Side-chain substitutions in an antibody Fv against a molybdenum-pterin binding domain

The target is a molybdenum-pterin binding domain-containing protein from Campylobacterales: MNKLEAKVLKIKSKESLNLVSFSFNSKTLSMISLDLNEEIKEQKKVLLSVKPTNITLAKNFEGFLSSSNRLLGKIANIEIGELLSSVTCDVDGTFIEAIITTNSLEQMNLALEEEIILLFKASDLAILEVLND

The starting Fv, its heavy and light chains each numbered sequentially, is: VH: DVQLQESGPSLVKPSQTLSLTCSVTGDSVEDDKWSWIRKFPGNRLEYMGYVGLFDETGYNPSLKSRISITRDTSKNQYYLDLNSVTTEDTATYYCANNHLDYWGQGTLVTVSA VL: DIVLTQSPATLSVTPGNSVSLSCRASQSIETVLHWYQQKSHESPRLLIKYASYLQSGIPSRFRGRGRGTRFRLSINSVETEDFGMYFCQQSALFPKTFGGGTKLEIK

A model of the two together, with the target as the first chain:
């Protein structure tokens, strides 16, 4: 499970649906949530999570994508399994893991130190806990 | 926080199977890869292998077909089975997450007649 | 397998002095090299990941550097709590491997 420290920027709500944006390393992330803890308010520090299997990797891509969350990183490590491979990306000092099929890894010809785009949907981002200092 | 705890016998006889359990709290066993590492007398560390998503495994070739790592996501546990042990398998056994930043406290297993 | 060779095997130091520990890989692993401390009766503790990234809660007197096949862990002004074993570990090529360790002991 990837864990990202972030700060709540904005909350837009209609009935039970909440669209929340966060500041993460000077980038904006978005989350869709049906039930938002009342403790979650603007400027709160939070720990966010996204599953490695929910991260799409892209390189040399042109076009339009509906994934709301897009981070630029560099490949720090590749751990090759028989069927699944783990790609760990350095995103401004935060290490984020994506798990993709080994076949996709080979087809993309990914290499260490390569620039890569990490993509994930607003519905795949979640708040794990509020960070109190 | 993620916490891991090894449990199992501290003494195993040669030729038997060494079986250990790792109990995980603070994270889901289902969503990650989970590792076993051992430390021999003399401070040599050996990565043994992992079990991950969809029960995918990877094993250190040094252990050949003696090793099996499995998981039970309903109990949030994963397991080590090491077959046909000898005295050279005497070591402290650790469970850890994939990136080896969370470790259990370790359990000493002695293989002795 | 990637062999990690640590040197020296034992390093004796008076508290307050600085030390540097070496780890050499048998082939290039870029920056996929991590450093651990293990004190008696404790599990390994991650100090530095990816050659140079200091982990949260680790004192700033620890510093890592290196790329390719040559890596170093430096400890500025060693404190009494720093004595113990130090291991390097690579994740670039399966299986993950560890160095043989450097014992840091009081002189």
């Amino acid at each position: 499970m990837n864990k990202l420290e972030a700060k709540v920027l904005k909350i837009k709500s209609k009935e039970s649906l909440n669209l929340v944006s966060f500041s993460f390393n000077s980038k904006t992330l978005s989350m869709i949530s049906l039930d938002l803890n009342e403790e979650i308010k603007e400027q709160k520090k939070v720990l966010l999570s996204v599953k490695p299997t929910n991260i799409t990797l892209a390189k040399n891509f042109e076009g339009f994508l509906s994934s709301s969350n897009r981070l630029l990183g560099k490949i720090a490590n590749i751990e090759i399994g028989e069927l699944l491979s783990s790609v760990t990306c350095d995103v401004d000092g935060t290490f984020i893991e994506a798990i993709i099929t080994t076949n996709s890894l080979e087809q993309m010809n990914l290499a260490l130190e390569e620039e890569i785009i990490l993509l994930f949907k607003a519905s795949d981002l979640a708040i794990l806990e509020v960070l109190n200092d | 926080d993620v916490q891991l705890q090894e449990s199992g016998p501290s003494l195993v006889k040669p030729s038997q199977t060494l079986s250990l359990t790792c109990s995980v709290t603070g994270d889901s066993v289902e969503d990650d890869k989970w590792s076993w590492i051992r430390k021999f007398p003399g401070n040599r560390l050996e990565y043994m292998g992992y079990v991950g998503l969809f029960d995918e495994t990877g094993y250190n070739p040094s252990l050949k077909s003696r090793i099996s790592i499995t998981r039970d996501t309903s109990k949030n546990q994963y397991y080590l089975d090491l077959n046909s042990v000898t005295t050279e398998d005497t070591a402290t056994y650790y469970c850890a997450n994939n990136h080896l930043d969370y470790w259990g406290q370790g359990t000493l297993v002695t293989v002795s007649a | 397998d990637i062999v990690l060779t640590q040197s020296p095997a034992t390093l004796s130091v008076t508290p307050g002095n600085s030390v540097s520990l070496s780890c050499r890989a048998s082939q290039s692993i870029e920056t996929v090299l991590h450093w651990y401390q293990q004190k008696s009766h404790e599990s390994p503790r991650l100090l530095i990941k990816y050659a140079s990234y200091l982990q949260s809660g680790i004192p700033s007197r620890f510093r890592g550097r290196g790329r390719g096949t040559r890596f170093r862990l430096s400890i500025n002004s060693v404190e009494t709590e720093d004595f113990g074993m130090y291991f390097c570990q690579q994740s670039a090529l399966f299986p993950k491997t560890f160095g043989g360790g450097t014992k840091l002991e009081i002189k």

All structures and binding effects here are computed, not measured, and may be mistaken.

Predicted affinity following light Ala92→Val turns out higher. Both side chains only graze target Asn77 and Ile78, but neighboring light Ser91 gains a hydrogen bond to Asn77, so the branched valine may act by positioning the CDR-L3 loop. This mutant becomes the running best.

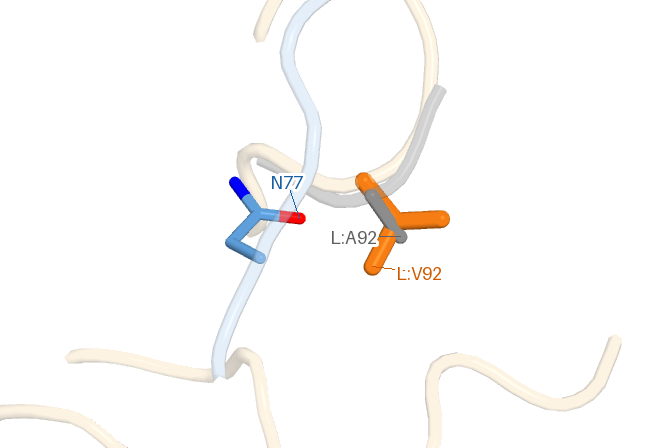
Light Ala92→Val beside target Asn77, with the old side chain gray, the new one orange and target residues blue. These views use one predicted model apiece and draw its polar contacts as dashes; the description keeps to bonds found in a majority of the models.

Heavy Lys33→Arg/light Tyr50→Ser probably impairs binding severely, as modelling finds no reliable complex. Heavy Lys33 only brushes the target, whereas light Tyr50 lies against target Ala76, Asn77, Thr88 and Phe95. Serine is too small to cover that surface, making it the likelier cause. The pair is discarded.

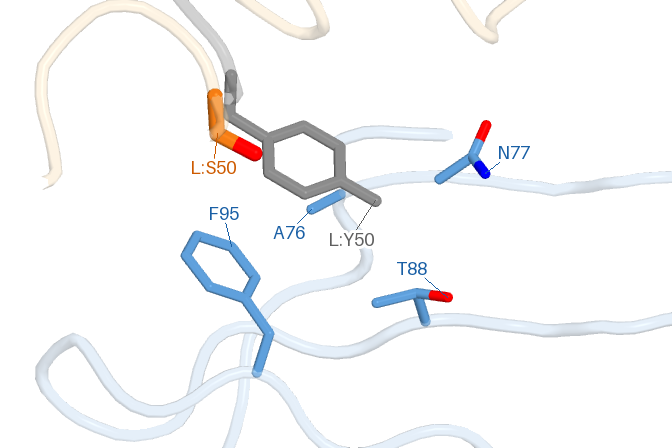
Light Tyr50→Ser with target Ala76, Asn77, Thr88 and Phe95.

Following heavy Lys33→Arg/Leu53→Gln, the complex is predicted to be more stable. The arginine hydrogen-bonds to the backbone of target Leu84, and the glutamine rests on target Thr53 and Ile99, which leucine scarcely reached. Heavy Asn98 gains a hydrogen bond to target Glu79, although some contacts lapse elsewhere. Both substitutions are kept, and arginine's acceptance here further implicates light Ser50 in the preceding loss.

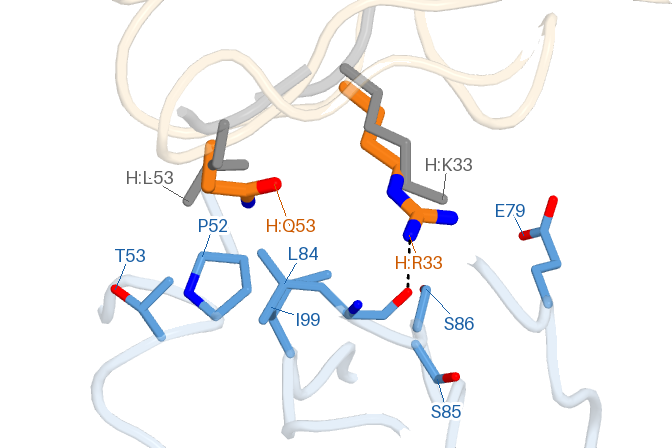
Heavy Lys33→Arg/Leu53→Gln with target Thr53, Glu79, Leu84 and Ile99.

Computed affinity following heavy His99→Tyr/light Lys96→Arg is about the same. Each replacement repeats its predecessor's job: tyrosine hydrogen-bonds to target Glu97, adding some packing, and arginine keeps the salt bridge to target Glu79. Nearby contacts shift without net benefit, and the running best stands.

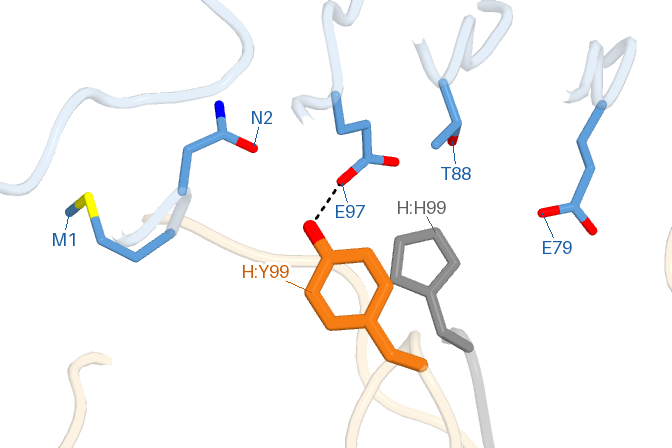
Heavy His99→Tyr near target Glu97, Glu79 and Thr88.

Heavy Phe54→Ile/light Val92→Ala is expected to impair binding greatly, leaving no credible docked structure. Heavy Phe54 only skims target Thr53 and Leu84, and light Val92 is similarly peripheral, so the contacts do not explain the loss. Since the starting design docks with light Ala92, suspicion falls on removing the aromatic ring. Neither change is retained.

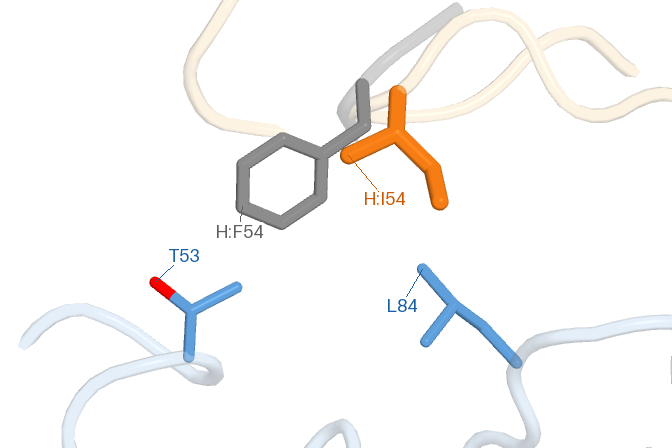
Heavy Phe54→Ile beside target Thr53 and Leu84.

With heavy Arg33→Tyr/His99→Ala, the modelled complex is far less stable and has no dependable geometry. The original side chains hydrogen-bond to the target's Leu84 backbone and to its Glu97, respectively. Tyrosine removes a positive charge near acidic residues, and alanine has no side-chain donor. Either could be responsible, and both are dropped.

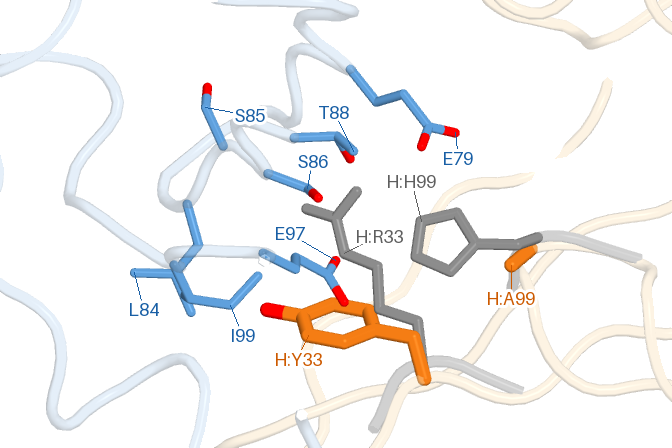
Heavy Arg33→Tyr/His99→Ala laid onto the earlier pose, with target Glu79, Leu84 and Glu97.

Predicted affinity following heavy Asn98→Ser/light Tyr53→Pro turns out much lower. The shorter serine loses asparagine's hydrogen bond to target Glu79. Proline gives up tyrosine's packing on target Phe95 and may distort CDR-L2, since light Lys49 also leaves that ring. With both chains losing contacts, the blame cannot be divided, and the mutant is set aside.

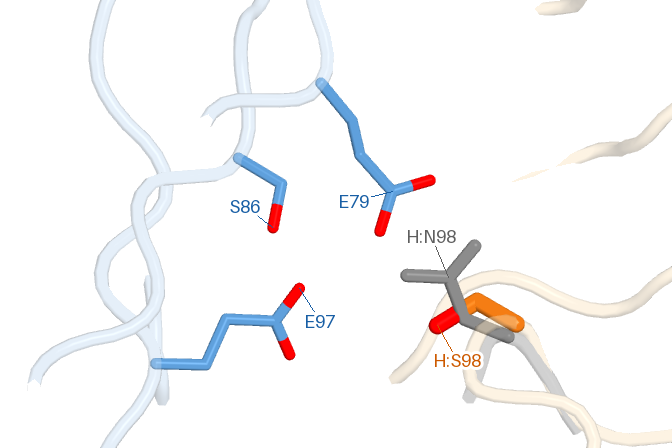
Heavy Asn98→Ser with target Glu79, Ser86 and Glu97.

Heavy Gly52→Met/Glu56→Gln probably improves binding in the model. Where glycine made no lasting contact, methionine lays a flexible, nonpolar chain on target Leu84 and Ile99. Glutamine keeps glutamate's contacts with Leu84, adds a hydrogen bond to the target Leu83 backbone and packs against target Gly81. Heavy Arg33 switches to a salt bridge with target Glu79, while heavy Asn98 replaces heavy His99 as the partner of target Glu97. Filling a hydrophobic gap and shedding a charge may both help, and the pair enters the running best.

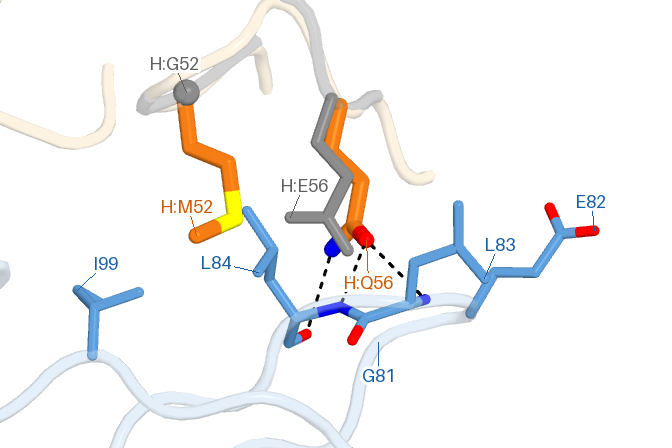
Heavy Gly52→Met/Glu56→Gln with target Gly81, Leu83, Leu84 and Ile99.

Following heavy Tyr50→Trp/light Tyr50→Asp, the complex is predicted to be much less stable, with no trustworthy arrangement found. Heavy Tyr50 just reaches target Gly81, where tryptophan might crowd. Aspartate replaces the light-chain ring covering target Ala76, Asn77 and Phe95 with a small charged group, plausibly a poor match for this largely nonpolar patch. Both are rejected.

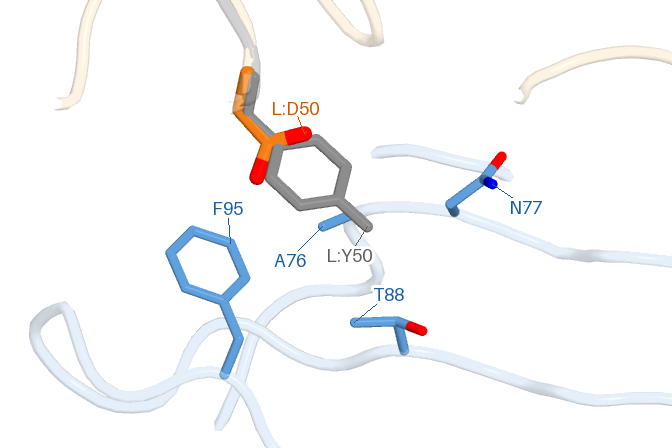
Light Tyr50→Asp laid onto the earlier pose, with target Ala76, Asn77, Thr88 and Phe95.

Modelled affinity following heavy Asp31→Thr/His99→Arg is essentially unchanged. Threonine preserves the backbone hydrogen bond to target Met1 and the packing on Met1 and Lys51, but loses the salt bridge to the latter. The new arginine, like histidine, makes only glancing contact. A fresh salt bridge from heavy Arg33 to target Glu97 may compensate. The running best stays.

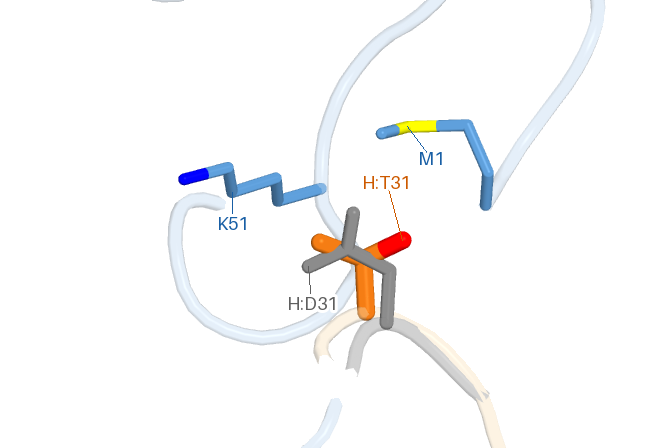
Heavy Asp31→Thr with target Met1 and Lys51.

Light Thr31→Lys probably makes no real difference to predicted binding. Threonine sits at the fringe of target Glu113, and lysine, despite its complementary charge, finds no steady partner. It may simply remain in solvent, and it is not adopted.

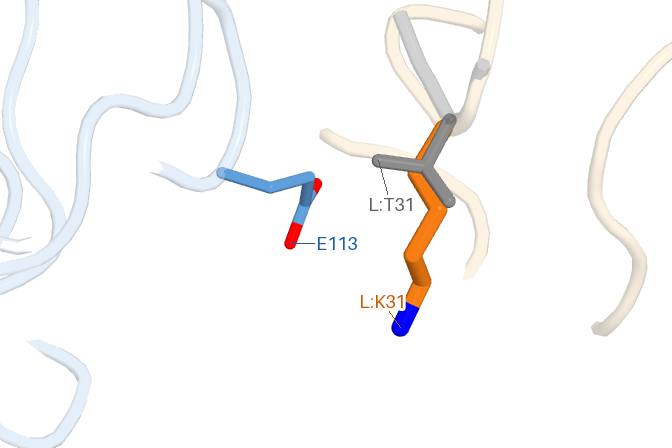
Light Thr31→Lys near target Glu113.

After heavy Gln56→Lys, the computed complex is far less stable and lacks a convincing binding mode. Glutamine fits against target Gly81 and Leu84 and hydrogen-bonds to the backbone of Leu83 and Leu84. Glutamate also bonds to this loop, so the site seems to need a side-chain acceptor, which lysine lacks. Glutamine stays.

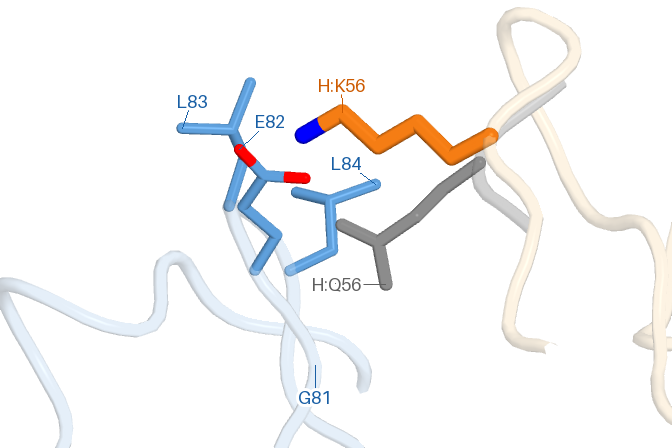
Heavy Gln56→Lys laid onto the earlier pose, with target Gly81, Glu82, Leu83 and Leu84.

Expected affinity following light Lys49→Leu turns out about equal. Both residues at this framework position lean on target Phe95, suggesting that the hydrocarbon part of lysine matters more than its charge. Light Tyr50 regains contact with target Thr88 to no clear advantage, and lysine is retained.

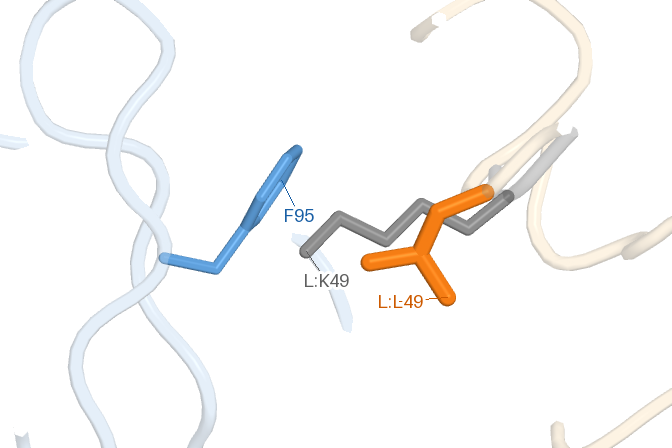
Light Lys49→Leu against target Phe95.

Heavy Tyr50→Phe/light Ser91→Gly is predicted to impair binding. Without the hydroxyl, heavy residue 50 loses its faint contact with target Gly81, and heavy Gln56 stops packing there too. Glycine keeps the backbone hydrogen bond to target Asn77 but may loosen CDR-L3. The effects are not separated, and neither substitution is kept.

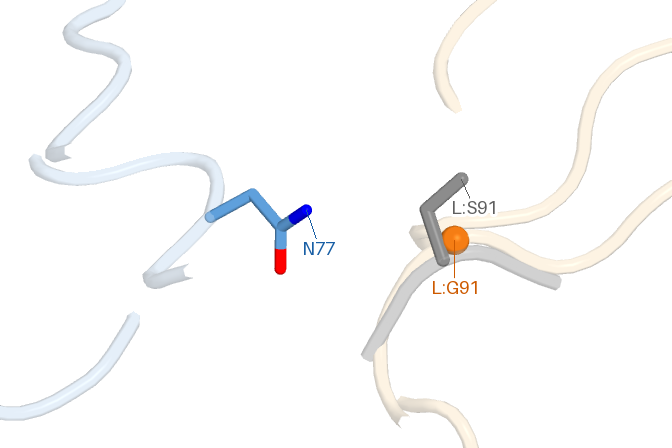
Light Ser91→Gly beside target Asn77.

Following light Val32→Gln, the modelled complex is much less stable. Valine packs on target Asn77, whereas glutamine reaches past to hydrogen-bond with the target Ala76 backbone and touch target Leu112. Light Ser91 trades its backbone bond to Asn77 for one through its side chain. The new contacts apparently cannot replace the compact fit around Asn77, so valine remains.

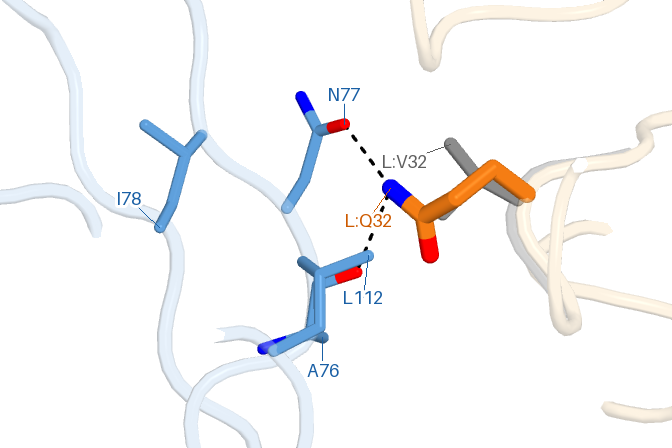
Light Val32→Gln with target Ala76, Asn77, Ile78 and Leu112.

Predicted affinity following light Tyr50→Ile/Val92→Gln turns out lower. Isoleucine still covers target Ala76 and Phe95, which may be why a complex persists, unlike in the serine and aspartate mutants. However, both new residues lose touch with target Asn77, and light Ser91 loses its backbone bond to it. The pair is not carried forward.

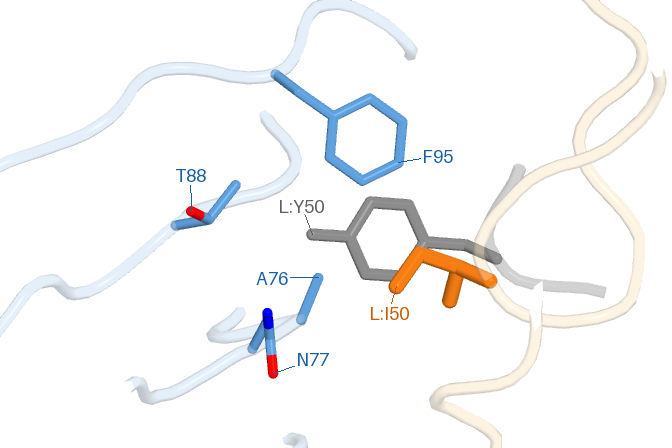
Light Tyr50→Ile with target Ala76, Asn77, Thr88 and Phe95.

The best design overall, predicted to bind far better than the start, combines heavy Lys33→Arg/Gly52→Met/Leu53→Gln/Glu56→Gln with light Ala92→Val: VH: DVQLQESGPSLVKPSQTLSLTCSVTGDSVEDDRWSWIRKFPGNRLEYMGYVMQFDQTGYNPSLKSRISITRDTSKNQYYLDLNSVTTEDTATYYCANNHLDYWGQGTLVTVSA VL: DIVLTQSPATLSVTPGNSVSLSCRASQSIETVLHWYQQKSHESPRLLIKYASYLQSGIPSRFRGRGRGTRFRLSINSVETEDFGMYFCQQSVLFPKTFGGGTKLEIK

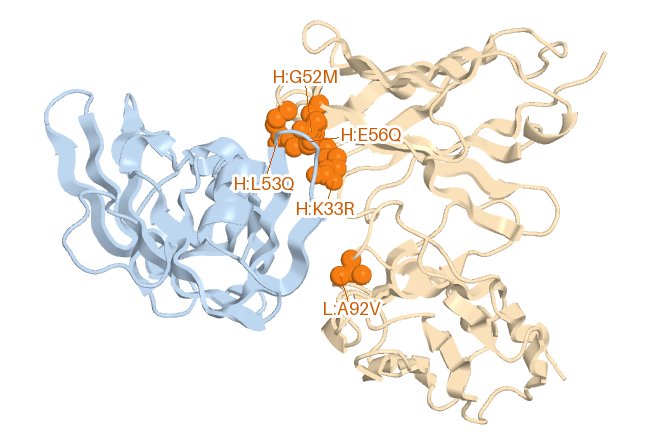
The final complex, with the target pale blue, the binder pale orange and side chains that differ from the start as orange spheres.

The predictions favor a binder that covers two largely nonpolar patches and complements the acidic residues between them. At target Leu84 and Ile99, they favor hydrophobic heavy Met52 and Phe54, with heavy Gln53 on target Thr53 and the amide of heavy Gln56 bonding to the loop backbone. At target Ala76, Asn77 and Phe95, they favor aromatic light Tyr50 and Tyr53, compact light Val32 and Val92, and light Ser91. Target Glu79 pairs with basic side chains at heavy 33 and light 96, and target Glu97 with a donor such as heavy Asn98.

Light 31 and 49 and heavy 31 and 99 accept some variation. The clearest changes to avoid are lysine at heavy 56 and glutamine at light 32. On the less certain evidence of paired substitutions, the predictions also disfavor small polar residues at light 50, proline at light 53 and loss of the ring at heavy 54.